Client: Here is the target, a C40 family peptidase from Mycobacteriales: MPQLMFPAPPQQSAPPAPKTTGEVAVEAAESKLGSSYSYGSAGPDSFDCSGLVQWSYEQAGVELPRTSYEQLDAGTPVGMDDLQPGDLVSFYGGEHSALYAGDGKVVHAATSGTGVVMSPISDMPVSGARRF

And here is the starting design, an 87-residue minibinder: SKEEERRVNALAARLAAVMQAVQEAYAAGPLTLARVDEFERKLKELDRKLSKYKDSDDYDVRMGVKMAKYLIGKYQRFLKEARKAAQ

In silico complex, binder last:
Amino acid sequence: MPQLMFPAPPQQSAPPAPKTTGEVAVEAAESKLGSSYSYGSAGPDSFDCSGLVQWSYEQAGVELPRTSYEQLDAGTPVGMDDLQPGDLVSFYGGEHSALYAGDGKVVHAATSGTGVVMSPISDMPVSGARRF
Amino acid sequence: SKEEERRVNALAARLAAVMQAVQEAYAAGPLTLARVDEFERKLKELDRKLSKYKDSDDYDVRMGVKMAKYLIGKYQRFLKEARKAAQ
């Protein structure tokens, strides 16, 4: 387990019900846990924060903007009590983007020291959430 | 720079160790004042060292400092409440 995060690795894919676009995207992001962080990268082998989000939604057939600030302005606003897997959670006033993975956690390309990891939402100051 | 990244990453790793120790100590029961003092001192030292890099020209360095300081603040607020409970 990385840092202060409480143990809760993401569960595997949901049972046979059709997956939502968000579920497809976040599962794609989860497949990249452990990948390197590289500024300006959008996959498939390394990512920055918004690049991981963009790449993940591309796997679900959805084109998203490249930057975290544009991502915060896209899609439909979502309340923090209404998060579903794959919703974008924005942090630090729009400087950082992540995908909600359930159980109060996000998957994101965090820093060059950590790469793509799972983190509790409570570890970062939320700026908003979006659904595509 | 790479040197700044390495230094900030090392400080973040030390922060992670302090956070883990706080969690383990609290899981064992309410924190004593001595434990609160110890953790507050360690967090204050890390905050001071991280501040050296807060205005770096390197975006990744600035973001790493910002992330670490947010967590330090969260734990400092927790410890402040733990101190009240122990008094």
């Amino acid at each position: 387990m990385p840092q202060l995060m409480f143990p809760a690795p993401p569960q595997q894919s949901a049972p046979p019900a059709p997956k939502t676009t968000g579920e497809v995207a976040v599962e794609a992001a989860e497949s990249k846990l452990g990948s390197s962080y590289s500024y300006g990268s959008a996959g498939p082998d390394s990512f920055d924060c918004s690049g991981l989000v963009q790449w993940s939604y591309e796997q679900a057939g959805v084109e998203l903007p490249r930057t975290s600030y544009e991502q915060l302005d896209a899609g439909t606003p979502v309340g923090m009590d209404d998060l579903q897997p794959g919703d974008l959670v924005s942090f630090y006033g729009g400087e950082h983007s992540a995908l909600y993975a359930g159980d109060g956690k996000v998957v994101h390309a965090a820093t060059s020291g950590t790469g793509v990891v799972m983190s509790p939402i409570s570890d970062m100051p939320v700026s908003g959430a979006r659904r595509f | 720079s790479k040197e700044e990244e390495r230094r900030v990453n090392a400080l973040a790793a030390r922060l992670a160790a302090v956070m883990q120790a706080v969690q383990e100590a609290y899981a064992a029961g309410p924190l004593t004042l001595a434990r609160v003092d110890e953790f507050e001192r360690k967090l204050k030292e890390l905050d001071r060292k991280l501040s050296k890099y807060k205005d770096s020209d390197d975006y990744d360095v600035r973001m790493g400092v910002k992330m670490a300081k947010y967590l330090i603040g969260k734990y400092q607020r927790f410890l402040k409440e733990a101190r009240k409970a122990a008094q």

Where do they meet?

Consultant: Mostly along the binder's helix 3. Its Y59 and D60 meet target Y39 and Y37. Its M63, K66 and M67 cover target Y92, E95, H96 and T111, while Y70, L71 and K74 face target S122 through P125. Every structure and every effect on binding here is a computational judgment, with nothing measured. Each variant is made from, and compared with, the best design so far, the baseline.

Client: True or false: with D60Y+Y70V, the binder no longer binds as well as the baseline.

Consultant: True, it is predicted to bind far less well. Binder D60 hydrogen-bonds to target Y37, and Y70 lies against target D123, M124 and P125. With the first enlarged and the second shrunk, no reliable pose emerges. This variant alone cannot apportion the blame.

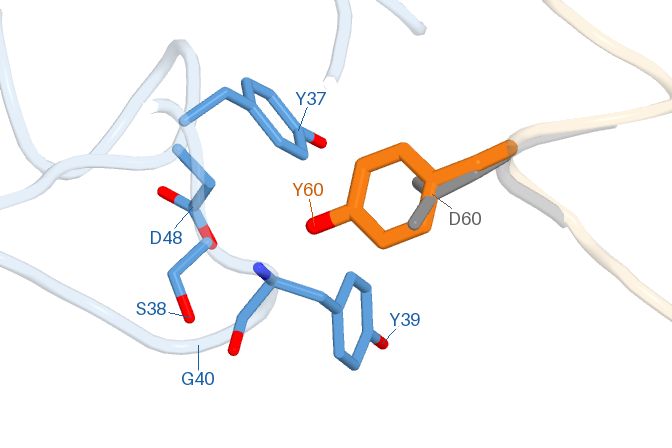
D60Y near target Y37, Y39 and D48, with the variant laid onto the earlier pose (old side chain gray, new one orange, target residues blue). Throughout, dashed lines are the polar contacts of just the one model drawn; the text counts only contacts that most of the models share.

Client: Is N9L, in helix 1, an upgrade?

Consultant: No, a predicted downgrade. N9 only grazes target S112 and G113, yet leucine leaves the placement uncertain. That loop may prefer a polar neighbor.

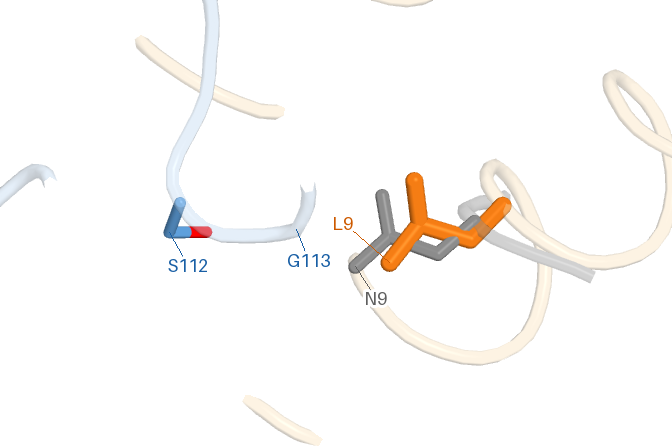
N9L beside target S112 and G113.

Client: Would D60Y alone be expected to raise or lower binding?

Consultant: Lower it sharply, most likely. The aspartate's hydrogen bond to target Y37 gives way to an unsettled pose, so this edit is harmful even without Y70V. A bulky ring probably does not fit here.

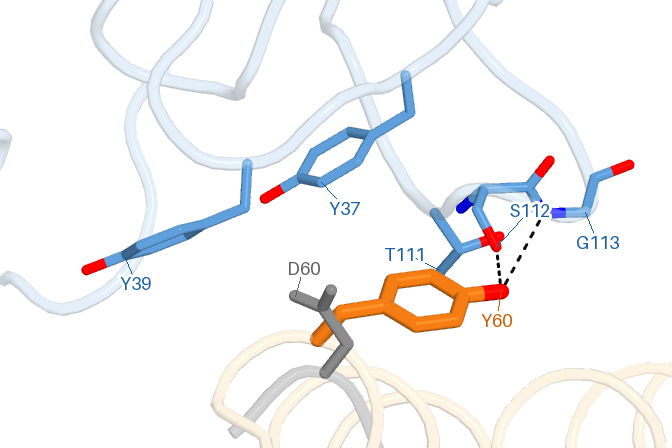
D60Y with target Y37, Y39 and T111 through G113.

Client: Claim: the K74R variant is a better binder than the baseline. Agree or disagree?

Consultant: Agree, it is predicted to bind better, and it becomes the baseline. Arginine keeps the salt bridge to target D123 and the hydrogen bond to the S122 backbone, trading lysine's other bond to S122 for packing. Such similar contacts don't clearly explain the gain.

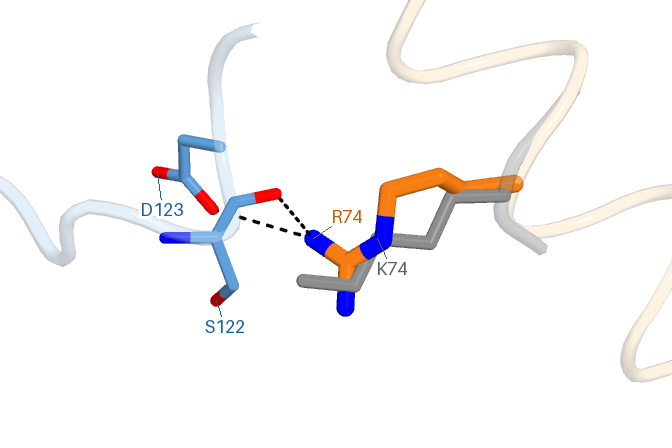
K74R beside target S122 and D123.

Client: How does Y70F compare with the baseline?

Consultant: It probably underperforms by a wide margin. Tyrosine rests on target D123, M124 and P125, and removing just its hydroxyl leaves no dependable pose. The hydroxyl has no identified hydrogen bond, so the contacts leave the reason open.

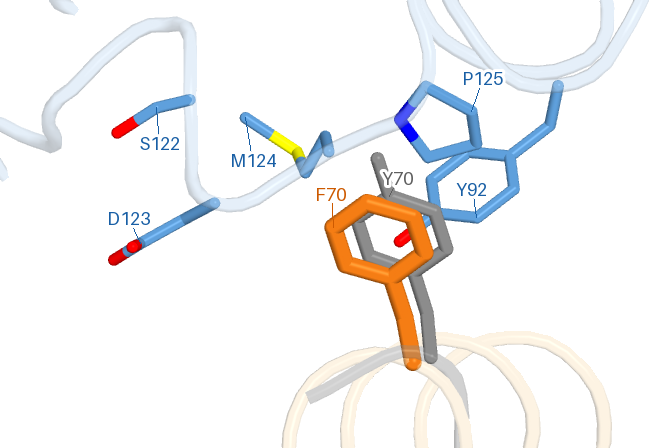
Y70F with target Y92 and S122 through P125.

Client: True or false: Y70K weakens binding.

Consultant: True, and severely in the prediction. Lysine could in principle pair with target D123, but the binder finds no convincing placement. Taken with Y70F, this suggests the patch needs both tyrosine's flat ring and its polar tip.

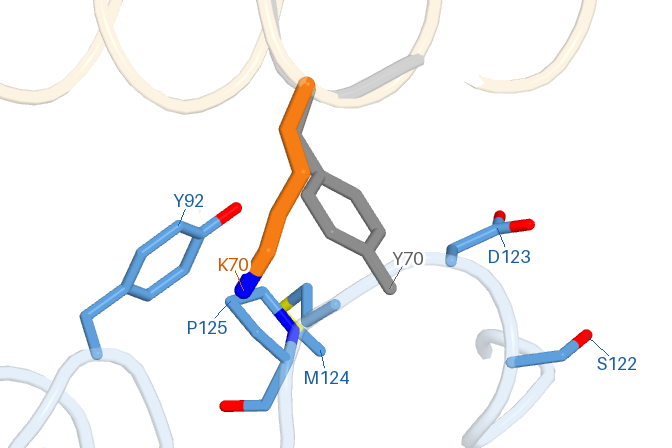
Y70K laid onto the earlier pose, with target Y92 and S122 through P125.

Client: Is D60S an upgrade?

Consultant: No, more of a sidegrade in the prediction, so D60 stays. Serine loses the hydrogen bond to target Y37 and only brushes Y37 and Y39, where aspartate fits against both. That bond appears dispensable, which supports bulk as tyrosine's problem.

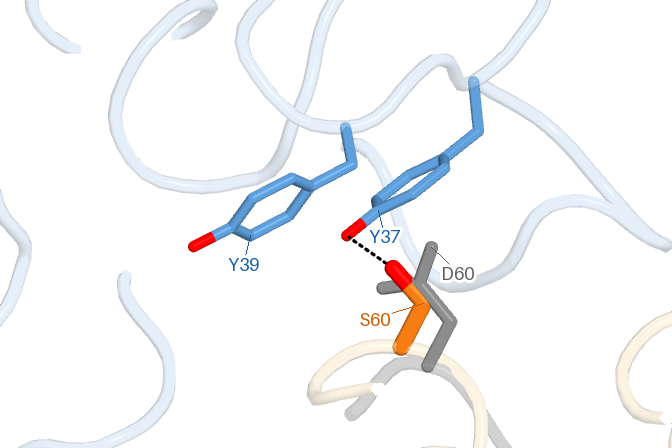
D60S beside target Y37 and Y39.

Client: Should M19R, in helix 1, raise or lower binding?

Consultant: Raise it greatly, most likely, and this is the new baseline. Methionine makes no lasting contact with the target, whereas arginine reaches D123 and forms a salt bridge. That acid now has positive partners on two binder helices, plausibly anchoring them together.

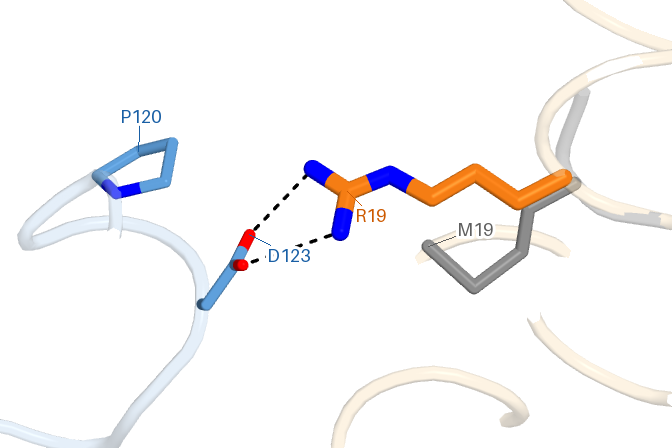
M19R with target P120 and D123.

Client: Claim: S51D+Y59H binds better than the baseline. Do you agree?

Consultant: I agree, the prediction improves, and both edits carry forward. Position 51, in helix 2, has no persistent target contact either way. H59 still leans on target Y39 but lacks tyrosine's hydrogen bond to the E95 backbone. The contacts don't account for the gain, and neither edit can be credited alone.

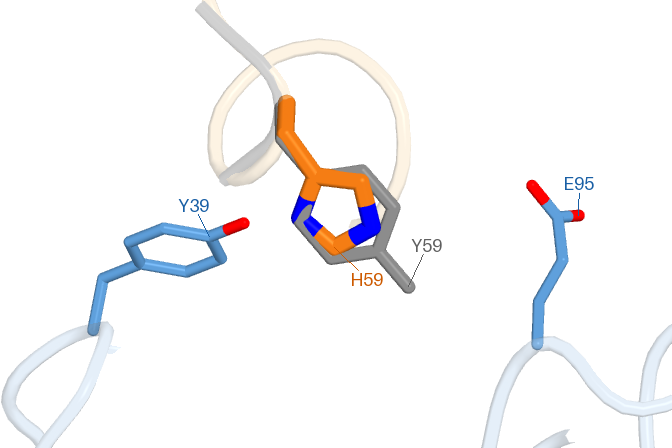
Y59H with target Y39 and E95.

Client: Evaluate R74K, which restores the original lysine.

Consultant: It probably outperforms the baseline, and takes its place. Lysine keeps the salt bridge to target D123 and hydrogen-bonds to S122, giving up arginine's packing and backbone bond there. The preference has flipped, perhaps because binder R19 now shares D123, though positions 51 and 59 have changed too.

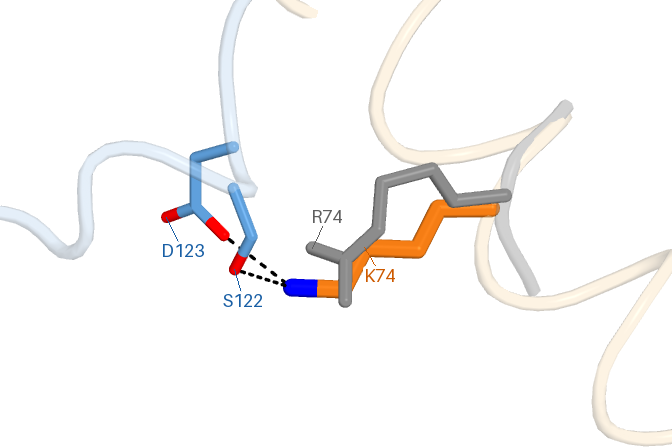
R74K beside target S122 and D123.

Client: True or false: with N9S, binding falls below the baseline.

Consultant: True, it is computed to bind less well. In this baseline, N9 hydrogen-bonds to target S112 and sits against G113. Serine hardly reaches either, although binder M67 picks up target T111. With leucine also unfavorable, the position seems to need both polarity and length.

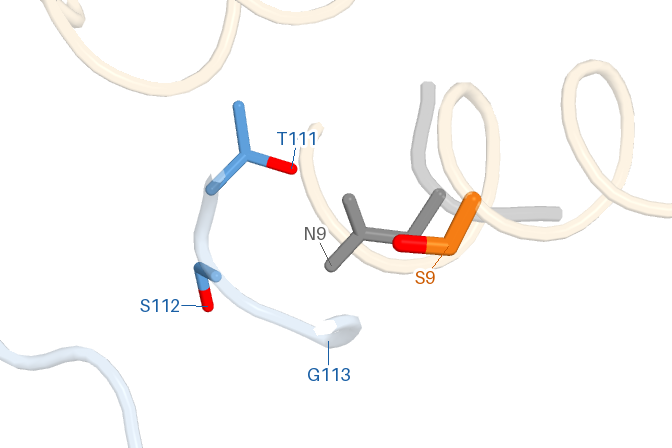
N9S beside target T111, S112 and G113.

Client: Is M67L an upgrade?

Consultant: No, a large predicted downgrade. Methionine nestles against target Y92, H96 and A110. Leucine keeps Y92 but touches M124 in place of the other two. It is also hydrophobic, so the likely problem is its shorter, branched shape.

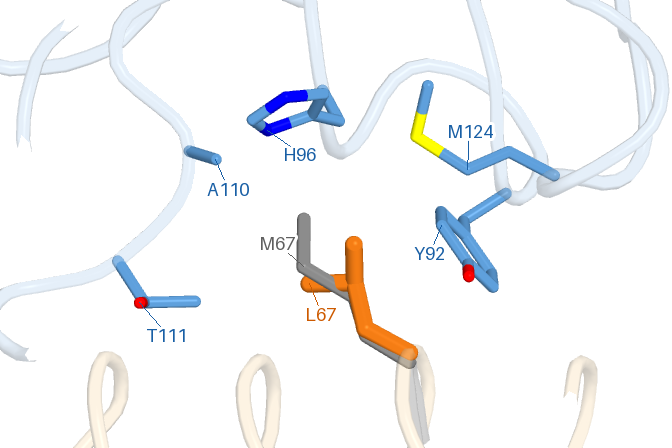
M67L among target Y92, H96, A110, T111 and M124.

Client: Which way would R19H be expected to move binding?

Consultant: Down, most likely. The salt bridge to target D123 disappears, with no stable contact replacing it. Histidine is shorter and mostly neutral, so, like the original methionine, it seems poorly equipped to engage that acid.

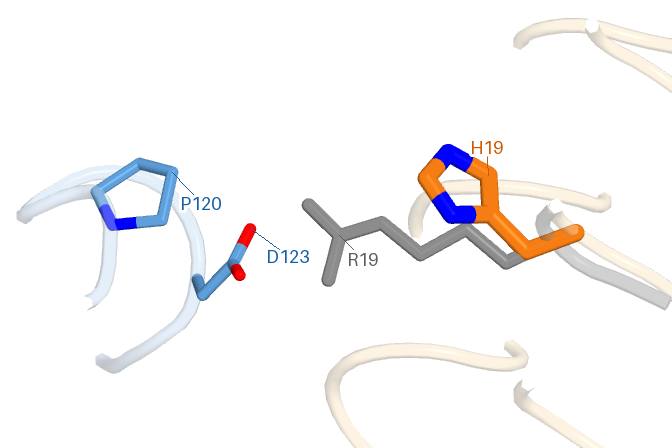
R19H with target P120 and D123.

Client: Claim: M67H makes a better binder. Agree or disagree?

Consultant: Disagree; it is predicted to bind much worse. Histidine hydrogen-bonds to target Y92 and contacts D123 and M124, but abandons H96 and A110, as leucine does. A new hydrogen bond apparently cannot replace methionine's flexible reach toward those two.

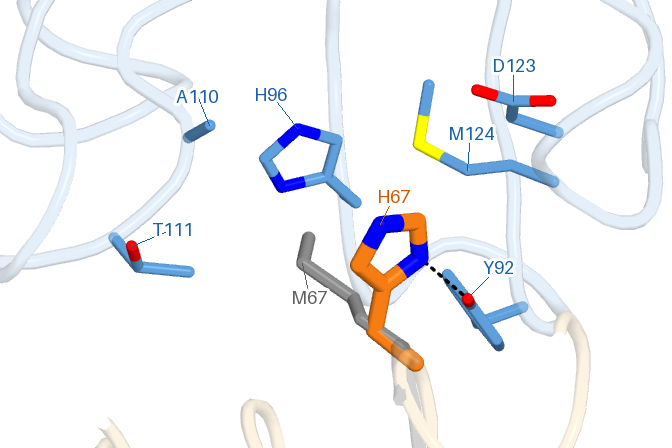
M67H among target Y92, H96, A110, T111, D123 and M124.

Client: How does E5H+K66E fare against the baseline?

Consultant: It probably falls far short. In helix 1, H5 hydrogen-bonds to target S112, which E5 only skims, and binder M67 gains target T111. E66 still lies on target Y92, but lysine's salt bridge to E95 becomes a meeting of two negative charges. Repulsion is the likely cause, though neither edit is isolated.

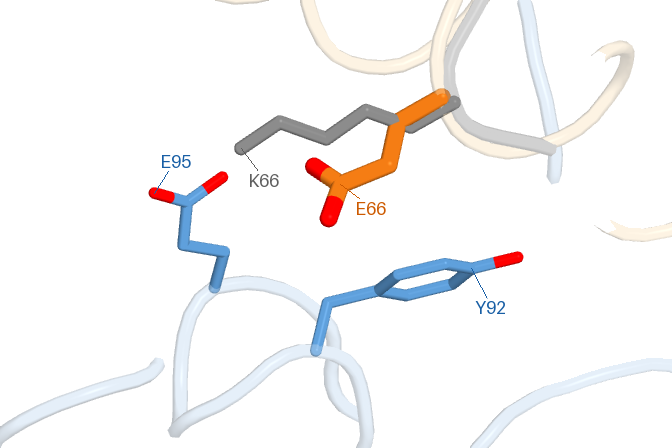
K66E with target Y92 and E95.

Client: True or false: with M63V, the binder no longer matches the baseline.

Consultant: True, predicted binding drops steeply. Methionine spans target Y92 and E95, while valine loses Y92 and scarcely meets E95. It is probably too short, and its branching also suits a helix less well.

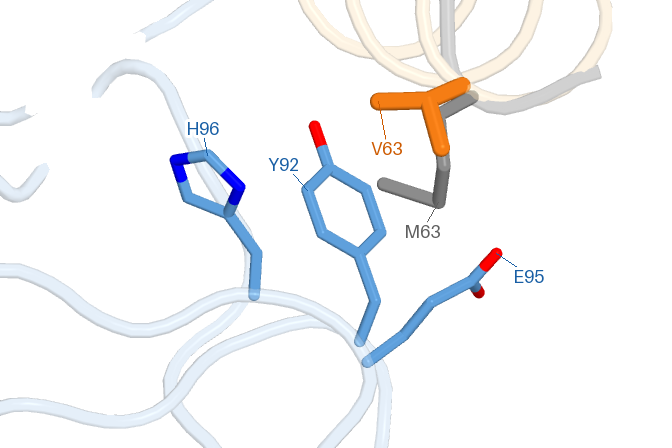
M63V with target Y92, E95 and H96.

Client: Is L71F an upgrade?

Consultant: No, a major downgrade in the prediction. Both side chains touch target D123, but with phenylalanine the binder loses R19's salt bridge to D123 and M67's contact with A110. Binder K74 also shifts its hydrogen bond to the S122 backbone. The larger ring seems to push neighboring contacts out of line.

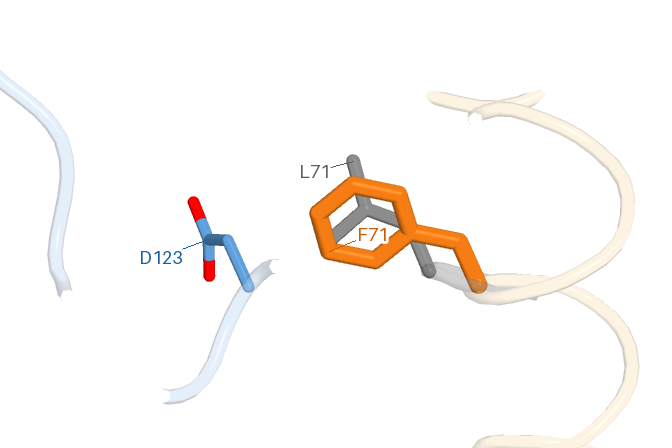
L71F beside target D123.

Client: Would M63H be expected to raise or lower binding?

Consultant: Lower it heavily, most likely. Where methionine lies across target Y92 and E95, histidine yields no trustworthy pose. Since valine also fares badly, this spot appears to need a long, flexible, nonpolar chain.

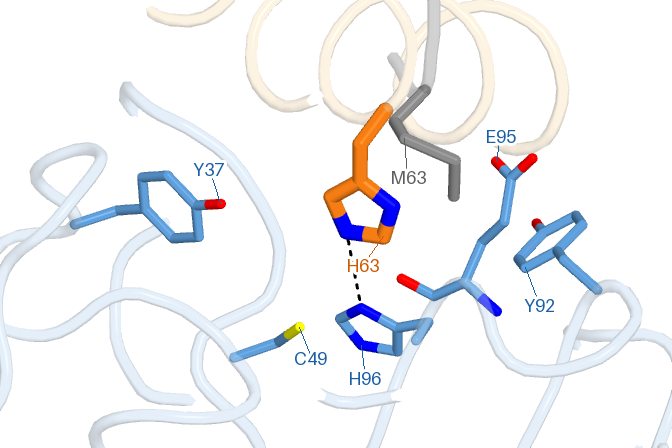
M63H with target Y37, C49, Y92, E95 and H96.

Client: Which design is best overall?

Consultant: The one carrying M19R+S51D+Y59H, with lysine back at 74. It is predicted to bind far better than the start, with a confidently modelled interface. Its sequence is: SKEEERRVNALAARLAAVRQAVQEAYAAGPLTLARVDEFERKLKELDRKLDKYKDSDDHDVRMGVKMAKYLIGKYQRFLKEARKAAQ

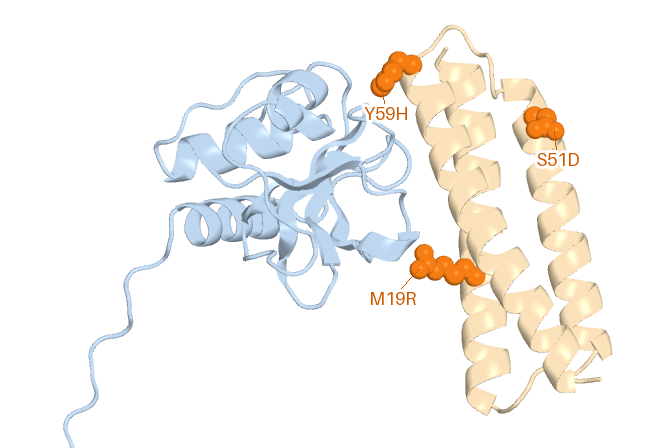
The final complex, with the target pale blue, the binder pale orange and side chains that differ from the start as orange spheres.

Client: So what does this target want from a binder?

Consultant: The predictions favor positive charges facing its acids: binder R19 and K74 at target D123, and K66 at target E95. Lysine or arginine can serve at 74, depending on the surrounding design. They also favor methionines at binder 63 and 67, fitted around target Y92, E95, H96 and A110, and tyrosine specifically at 70, over target D123 through P125. At the edges, asparagine at 9 suits target S112 and G113, and a small polar residue at 60 suits Y37 and Y39.

They argue against bulky rings at binder 60 and 71, branched residues or histidine in place of the two methionines, leucine or serine at 9, losing the long positive side chain at 19, and probably an acid facing target E95.